Edits to a nanobody against a bacterial kinase

The target was a kinase from Pseudomonadota, or possibly one domain of it.

Target sequence: MLIVFSGLPGVGKSSIAKELAKKTSAVYLRIDSAEQAIRCSNVLRDDVGISGYSACCALAKDNLLLGHSVIADCVNPVCWSRDTWMAVATEAGVAGLEVEIICSDLEEHRHRVESRKVDIPGLVLPDWKKVTENEYQPWQRPRIIVDTAGKTLCCCVDELLQHLQTCD

Starting nanobody, numbered sequentially rather than by an antibody scheme: QVQLQESGGGLVQPGGSLRLSCAASGSTLNILNIGWYRQDPGKGRELVALIRIADIITYAGSVKGRFTISRDNAKNTVYLEMSSLKPEDTAVYYCNAEKLVRRYRPENFWGQGTQVTVSS

Modelled complex:
């Protein structure tokens, strides 16, 4: 199964995705990690462009064809990226599950953005202005929504695990 | 910027085959997907086949199993091999590239179109 995360920076998406990967033994693929590694290679003249998505989608397909579940940890702010992940699942012949992580408490979201720490060496995190200026296209289809406002990590992960148990 | 030129359209009998070509020139960096749409008179353009990043391929249900999309990166050319053609495949076929020109904001680039007519 492919599990595709989406959500703005600072909503708690990566913490939930990592904990879910630990509990399910799924392969964890993080766009930010791929992009930072490519950036630090110094082979590019310009920004990373689509190279991180391209690498992660190829690795996801390989692991799905080997019978592994894959968790894709991405912002996925636009339809083209969301559709690309679902096309990976289709081409691999597996179920794809879309999970949107939100934080409905604006002050809690801002606090997380402003106080969170880098867990990828050298990665520059966006400030609140950049997060609020991010284009995030409205969702046009059903997905699992997990709202992190006022909830612990354990609560959010348990909620998501219950959804996965009903998606047999 | 990227420019697209289609070729290979024409008139064929039902059950026949055609190969469409789309030559891409200019700036071809950060193409998110490239492929083919088609349009009947008075209707909107519908997806036919698409090559996405990492060479993930999408087909419209109506053409799956009959059409094959491929590309030759050395020639910057995308192909649509059409077989078992039906009268309902009659349309103008457009090459499209969706290209990332700003972070997260793609733009669409279109060719001039090539006519495919399947006589019944």

Every structure, and every gain, loss or tie in binding, was computed rather than measured.

1. The first trial changed the binder's threonine 58 to tryptophan and tyrosine 104 to arginine, and the pair was expected to leave binding as it was. In the CDR2 loop, Thr58 had only grazed target Ala87, and the much larger tryptophan found no lasting contact. In CDR3, Arg104 lay against target Pro77 as the tyrosine had, reached Val78 and made a backbone hydrogen bond to Trp80. Meanwhile, binder Ile53 lost its contact with target Ile50. Gains and losses may have cancelled, and the starting design remained the parent sequence, the one on which the next edits were made.

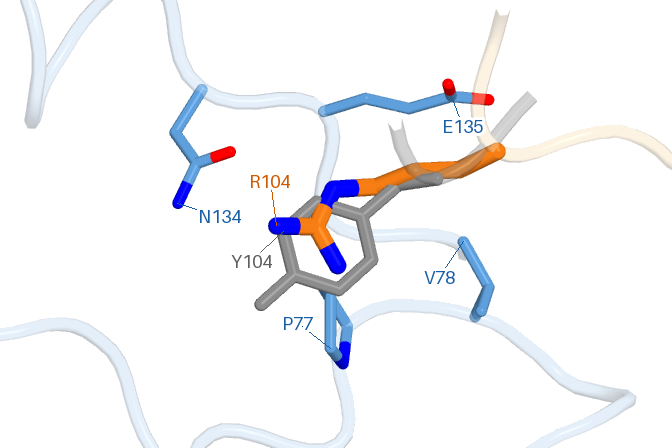
Tyrosine 104 to arginine, with the old side chain in gray, the new one in orange, and target Pro77, Val78, Asn134 and Glu135 in blue. Throughout, dashed lines are the polar contacts of just the one model drawn; the text goes by what most predictions agree on, which may be fewer bonds.

2. With isoleucine 57 to leucine and arginine 105 to leucine, the predicted grip on the target neither tightened nor loosened. Either side chain at binder position 57, in CDR2, merely brushed target Glu91. In CDR3, the uncharged Leu105 gave up the salt bridge from Arg105 to target Glu135 and put nothing steady in its place. That bridge seemed to contribute little, as often happens when a charge pair competes with water. Neither edit was kept.

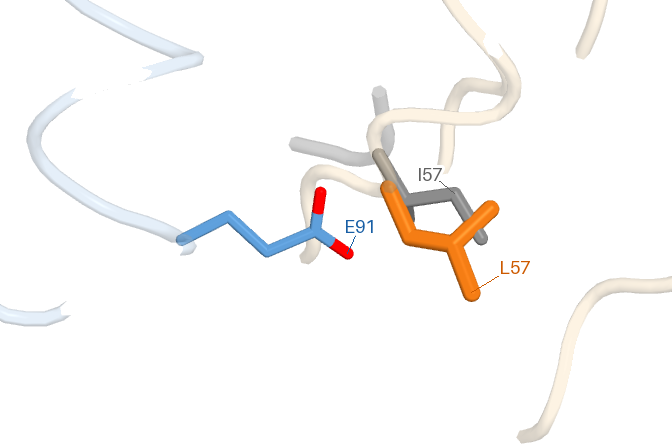
Isoleucine 57 to leucine, shown with target Glu91.

3. For leucine 32 to isoleucine, in CDR1, the model expected binding to rise. Leu32 had rested on target Ile50 and Trp80, whereas Ile32 rested on Trp80 alone, and binder Ile57 gained a backbone hydrogen bond to target Glu91. Isoleucine is about as hydrophobic as leucine but branches nearer the backbone, so it may have let the loops settle differently against the target. The edit entered the parent sequence.

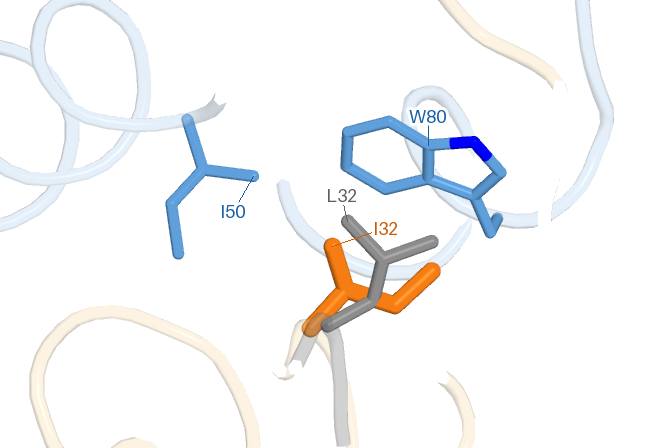
Leucine 32 to isoleucine, shown with target Ile50 and Trp80.

4. Changing isoleucine 57 to serine left the modelled hold on the target where the parent sequence had it. The small, polar serine made only glancing contact with target Glu91, and the backbone hydrogen bond was gone. This suggested that the bond alone did not account for the previous gain. Ile57 stayed.

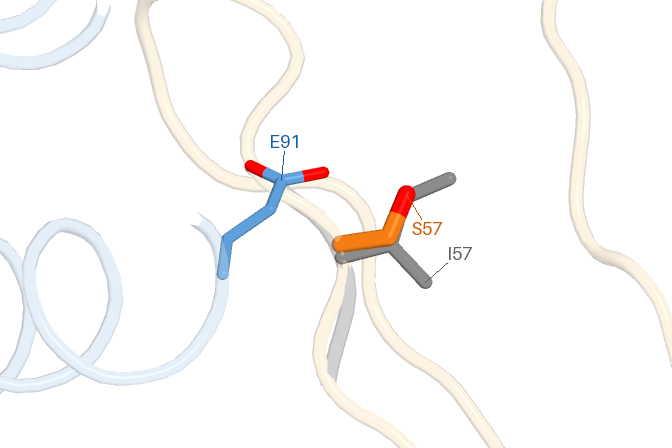
Isoleucine 57 to serine, shown with target Glu91.

5. The binder with isoleucine 57 to alanine was predicted to match the parent sequence. Ala57 preserved the hydrogen bond to target Glu91, which ran through the binder's backbone and needed no large side chain. Most of the isoleucine thus appeared dispensable for binding, but trimming it brought no advantage and the edit was dropped.

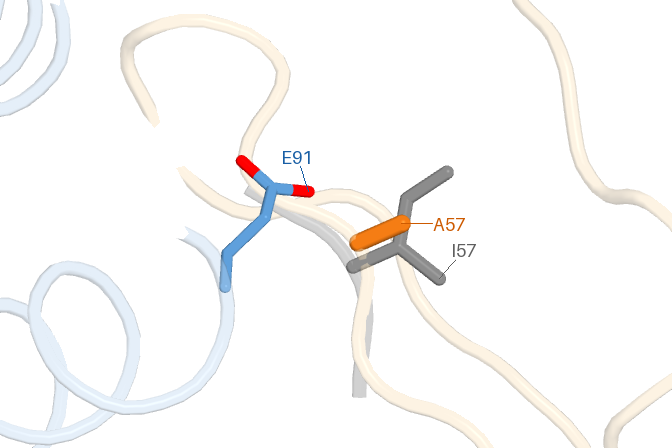
Isoleucine 57 to alanine, shown with target Glu91.

6. Following alanine 54 to glutamate and arginine 103 to lysine, the complex was computed to be less stable. In CDR2, Ala54 had sat against Cys57 and Ala58 on a target helix. Glu54 kept Ala58 but exchanged Cys57 for packing and a hydrogen bond with target Ser54, and binder Ile57 lost its bond to target Glu91. In CDR3, Lys103 maintained the salt bridge to target Glu35. Fitting a charged group into a spot suited to a methyl may have been costly, although the lysine could have shared the blame. Both edits were discarded.

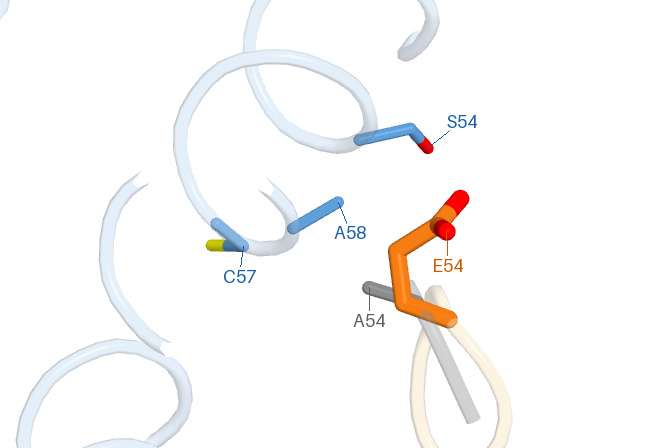
Alanine 54 to glutamate, shown with target Ser54, Cys57 and Ala58.

7. Arginine 52 to phenylalanine, together with tyrosine 104 to methionine, was expected to weaken binding. In CDR2, Phe52 touched target Thr84 as well as the Ala87 that arginine had reached. Met104 retained the contacts that Tyr104 made in this parent sequence, with target Pro77 and Val78 and through a backbone hydrogen bond to Trp80, and it also leaned on Trp80. Binder Arg105 lost its salt bridge to target Glu135, but that had seemed tolerable in trial 2. The contacts offered no clear explanation, and neither edit was kept.

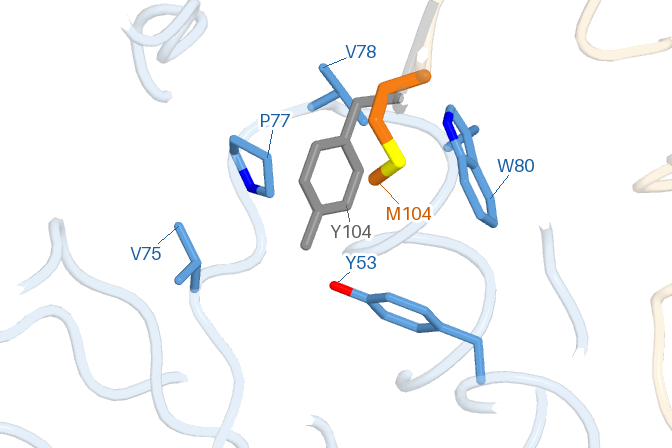
Tyrosine 104 to methionine, shown with target Tyr53, Val75, Pro77, Val78 and Trp80.

8. With asparagine 30 to serine, in CDR1, the modelled grip was about as firm as before. Asn30 had made a hydrogen bond to the backbone of target Ile50, while the shorter serine made no stable contact. Binder Ala54 left target Cys57 and formed a backbone hydrogen bond to target Ser54, which perhaps compensated. The parent sequence kept Asn30.

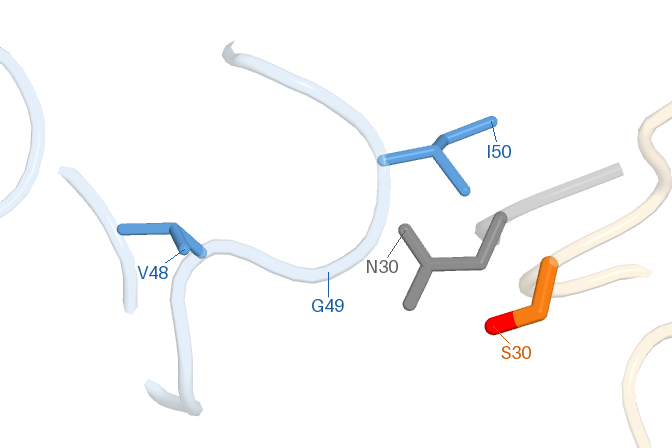
Asparagine 30 to serine, shown with target Val48, Gly49 and Ile50.

9. For tyrosine 104 to valine, the model expected binding to hold. Valine gave up the packing against target Pro77 and Val78 and the backbone hydrogen bond to Trp80, and lay against Glu135 instead. An aromatic ring is often a good partner for proline, yet this one was apparently not essential in this setting. The edit was not carried forward.

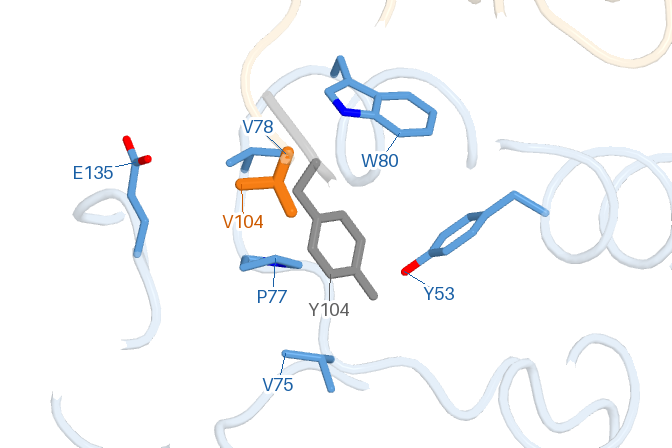
Tyrosine 104 to valine, shown with target Tyr53, Val75, Pro77, Val78, Trp80 and Glu135.

10. Arginine 52 to glutamine and tyrosine 104 to lysine left the predicted hold looser than that of the parent sequence. Where Arg52 had rested on target Ala87, Gln52 only skimmed Thr84 and Ala87. Lys104 still met target Pro77 and Val78 but lacked the backbone hydrogen bond to Trp80, and the bond from binder Ile57 to target Glu91 also disappeared. Each of those bonds had been lost before without evident cost, so several small losses may have added up. The pair was set aside.

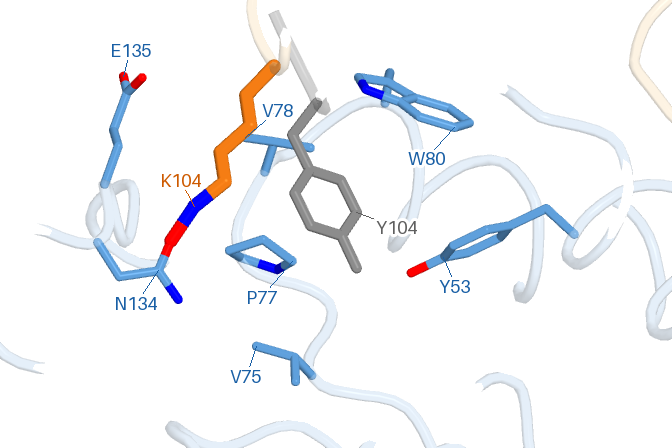
Tyrosine 104 to lysine, among target residues including Tyr53, Pro77, Val78, Trp80 and Glu135.

11. The binder with asparagine 30 to serine and arginine 52 to phenylalanine was predicted to underperform the parent sequence. Ser30 again lost the hydrogen bond to target Ile50. Phe52 again covered target Thr84 and Ala87, and binder Thr58 joined it on Ala87. However, binder Ala54, Leu100 and Tyr104 came away from target Cys57, Ile50 and Pro77, respectively. Since the serine alone had been neutral, suspicion fell on the phenylalanine or on the combination, which may have gained local packing at the expense of the wider fit. Neither edit was retained.

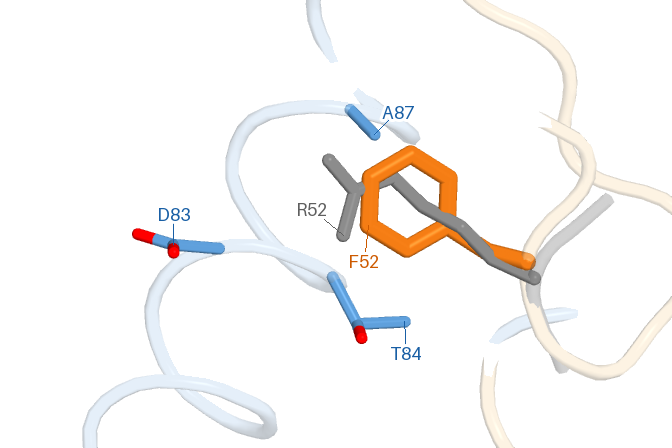
Arginine 52 to phenylalanine, shown with target Asp83, Thr84 and Ala87.

12. After isoleucine 56 to phenylalanine and isoleucine 57 to histidine, both in CDR2, the modelled complex was less stable. Ile56 had nestled against Ala87, Val88 and Glu91 on a target helix, and Phe56 extended further, to target Cys57 and Lys61. His57 kept the backbone bond to Glu91, and binder Tyr104 gained packing with target Trp80. But binder Arg52 lost target Ala87, and binder Ala54 lost target Cys57 and Ala58, as though the bulky ring had propped its neighbors off the surface. The parent sequence was unchanged.

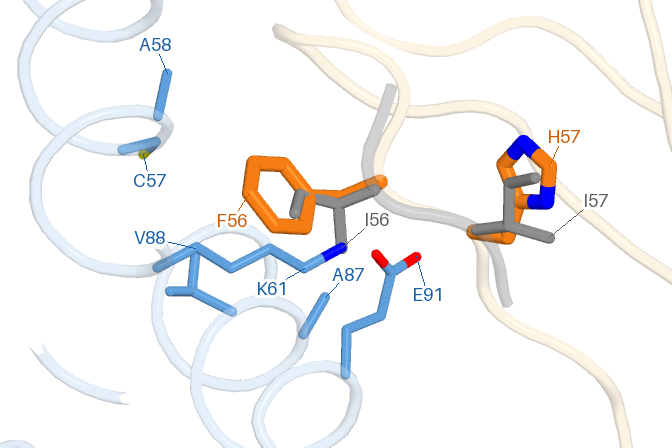
Isoleucine 56 to phenylalanine and isoleucine 57 to histidine, shown with target Cys57, Ala58, Lys61, Ala87, Val88 and Glu91.

13. Isoleucine 56 to valine with isoleucine 57 to leucine was expected to leave binding much the same. Val56 reached target Ala87, Val88 and Glu91 just as isoleucine had, and Leu57 preserved the backbone hydrogen bond to Glu91. A slightly smaller branched side chain seemed sufficient for this patch of helix. With no gain predicted, both isoleucines stayed.

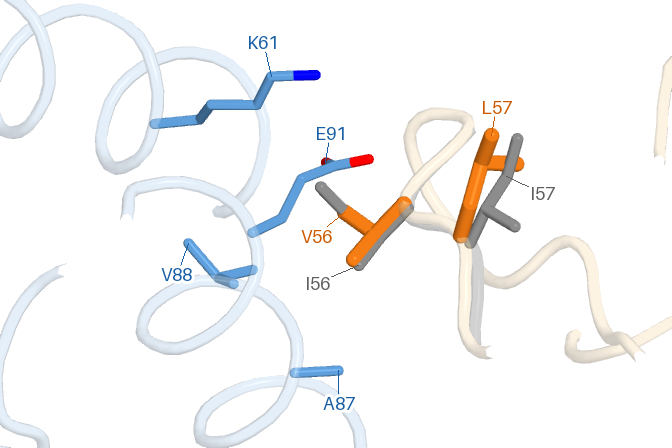
Isoleucine 56 to valine and isoleucine 57 to leucine, shown with target Lys61, Ala87, Val88 and Glu91.

14. With isoleucine 56 to phenylalanine and isoleucine 57 to leucine, the computed grip loosened. The contacts repeated those of trial 12: Phe56 added target Cys57 and Lys61 and the backbone bond to Glu91 survived, while binder Arg52 and Ala54 lost their packing. This variant differed from the previous one only in having phenylalanine rather than valine at position 56, which tied the decline to the ring, probably through crowding. The edits were discarded.

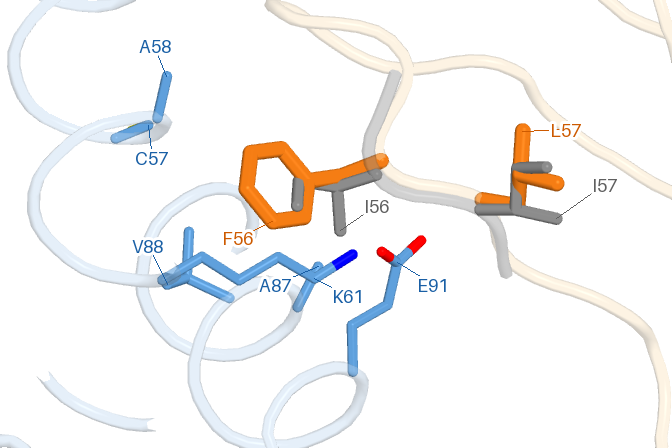
Isoleucine 56 to phenylalanine and isoleucine 57 to leucine, shown with target Cys57, Ala58, Lys61, Ala87, Val88 and Glu91.

15. For arginine 52 to tyrosine and proline 106 to serine, the model expected binding to rise. Tyr52 lay across target Thr84 and Ala87, while Ser106, in CDR3, scarcely reached the target Trp80 on which proline had rested. Binder Thr58 gained contact with target Ala87, binder Leu100 met target Gly49, and binder Tyr104 formed a hydrogen bond to target Tyr53. Phenylalanine at position 52 had touched the same residues in variants that fared worse, so ring packing alone was an unlikely explanation. The tyrosine hydroxyl, a CDR3 freed from proline's rigidity, or both may have helped. Both edits joined the parent sequence.

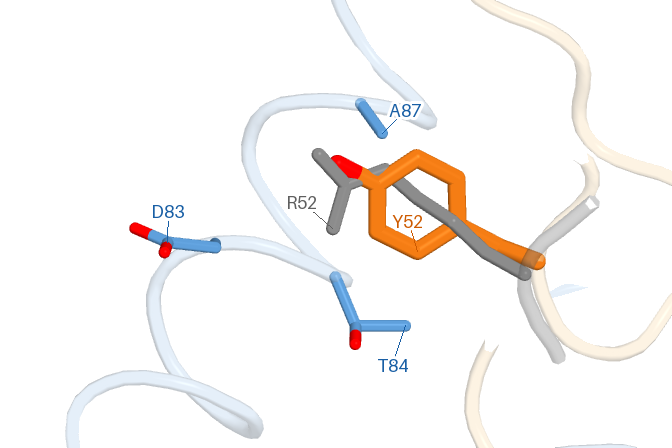
Arginine 52 to tyrosine, shown with target Asp83, Thr84 and Ala87.

16. Isoleucine 53 to methionine and leucine 100 to glutamate left the predicted hold tighter than that of the parent sequence. In CDR2, Met53 kept isoleucine's contacts with target Ile50, Tyr53, Ser54 and Thr84 and also reached Trp80. In CDR3, Glu100 retained target Ile50 but relinquished Gly49 and Trp80. Binder Asn30 gained packing with target Ile50 and binder Arg103 a hydrogen bond to the backbone of target Gly49, while binder Tyr104 lost its backbone bond to Trp80. The long, flexible methionine may have filled this largely hydrophobic patch better, but neither edit was tested alone. Both were carried forward.

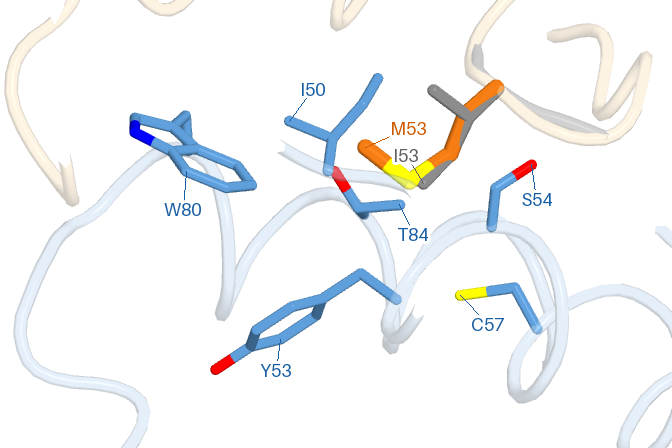
Isoleucine 53 to methionine, shown with target Ile50, Tyr53, Ser54, Cys57, Trp80 and Thr84.

17. The binder with asparagine 30 to tyrosine and arginine 103 to lysine was predicted to fall short of the parent sequence. Tyr30 rested on target Gly49, giving up asparagine's packing and hydrogen bond with Ile50. Lys103 lost both the salt bridge to target Glu35 and the bond to Gly49, and binder Tyr104 lost its hydrogen bond to target Tyr53. Lysine carries arginine's charge but lacks its broad guanidinium group, which may have been needed to engage both partners at once. Either edit could have been responsible, and neither was kept.

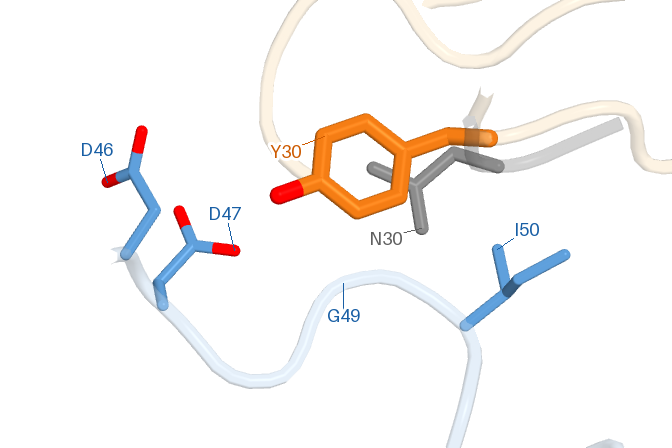
Asparagine 30 to tyrosine, shown with target Asp46, Asp47, Gly49 and Ile50.

18. Following isoleucine 31 to arginine and isoleucine 56 to phenylalanine, the complex was computed to be far less stable. Position 31, in CDR1, only brushed target Ile50 before and after. Phe56 gained target Cys57 but lost Ala87, and the whole binder shifted on the target. Although binder Tyr52 picked up target Asp83, binder Asn30, Ala54 and Thr58 lost their packing with target Ile50, Ala58 and Ala87, respectively. Crowding by the ring again seemed likely, though the new charge at position 31 may have added to the damage. Both edits were rejected.

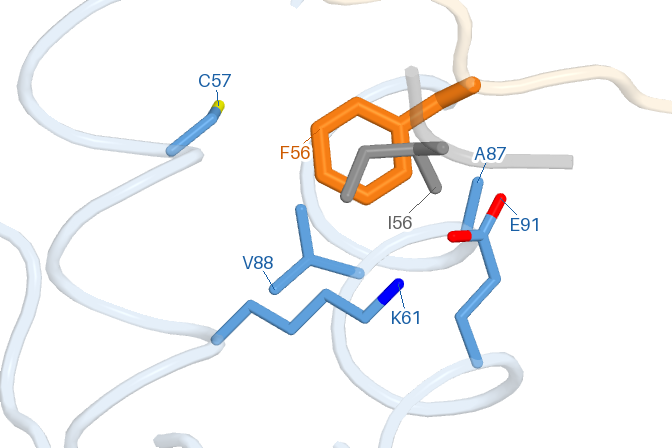
Isoleucine 56 to phenylalanine, shown with target Cys57, Lys61, Ala87, Val88 and Glu91.

The best design came from trial 16 and carried leucine 32 to isoleucine, arginine 52 to tyrosine, isoleucine 53 to methionine, leucine 100 to glutamate and proline 106 to serine. It was predicted to bind far better than the starting nanobody, and its interface was modelled with confidence.

Final sequence: QVQLQESGGGLVQPGGSLRLSCAASGSTLNIINIGWYRQDPGKGRELVALIYMADIITYAGSVKGRFTISRDNAKNTVYLEMSSLKPEDTAVYYCNAEKEVRRYRSENFWGQGTQVTVSS

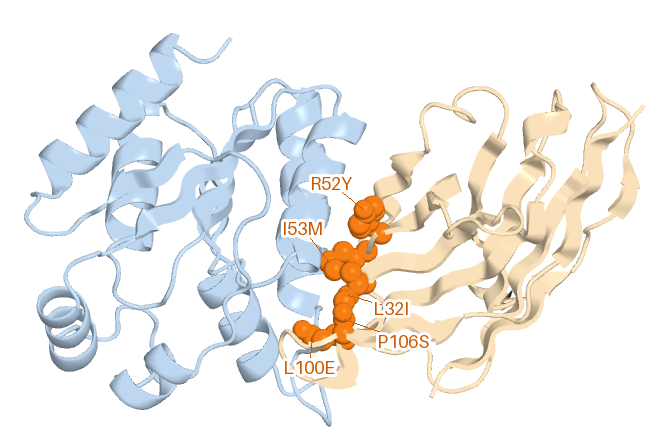
The whole final complex, with the target in pale blue, the binder in pale orange and the side chains that differ from the start as orange spheres.

The predictions favored a binder whose CDR2 fitted closely against the target's helices. That meant a flexible hydrophobic methionine at position 53 among target Ile50, Tyr53 and Trp80, a small alanine at 54 against Cys57 and Ala58, and a compact isoleucine or valine at 56 against Ala87 and Val88. Tyrosine at 52 covered target Thr84 and Ala87, though it was favored only alongside Ser106, as Met53 was only alongside Glu100. Around this core, the best model placed binder Ile32 and Glu98 on target Trp80, with polar links from binder Asn30 to target Ile50, Arg103 to target Glu35 and Gly49, and Tyr104 to target Tyr53. Binder position 57 accepted varied side chains, and earlier parent sequences tolerated serine at 30, valine at 104 and leucine at 105.

The clearest thing to avoid was phenylalanine at binder position 56. On evidence from paired edits, the predictions also disfavored phenylalanine at 52 and, less certainly, glutamine at 52, glutamate at 54, tyrosine at 30 and lysine at 103. A larger side chain that touched more of this kinase was generally a poor trade when its neighbors lost their own contacts.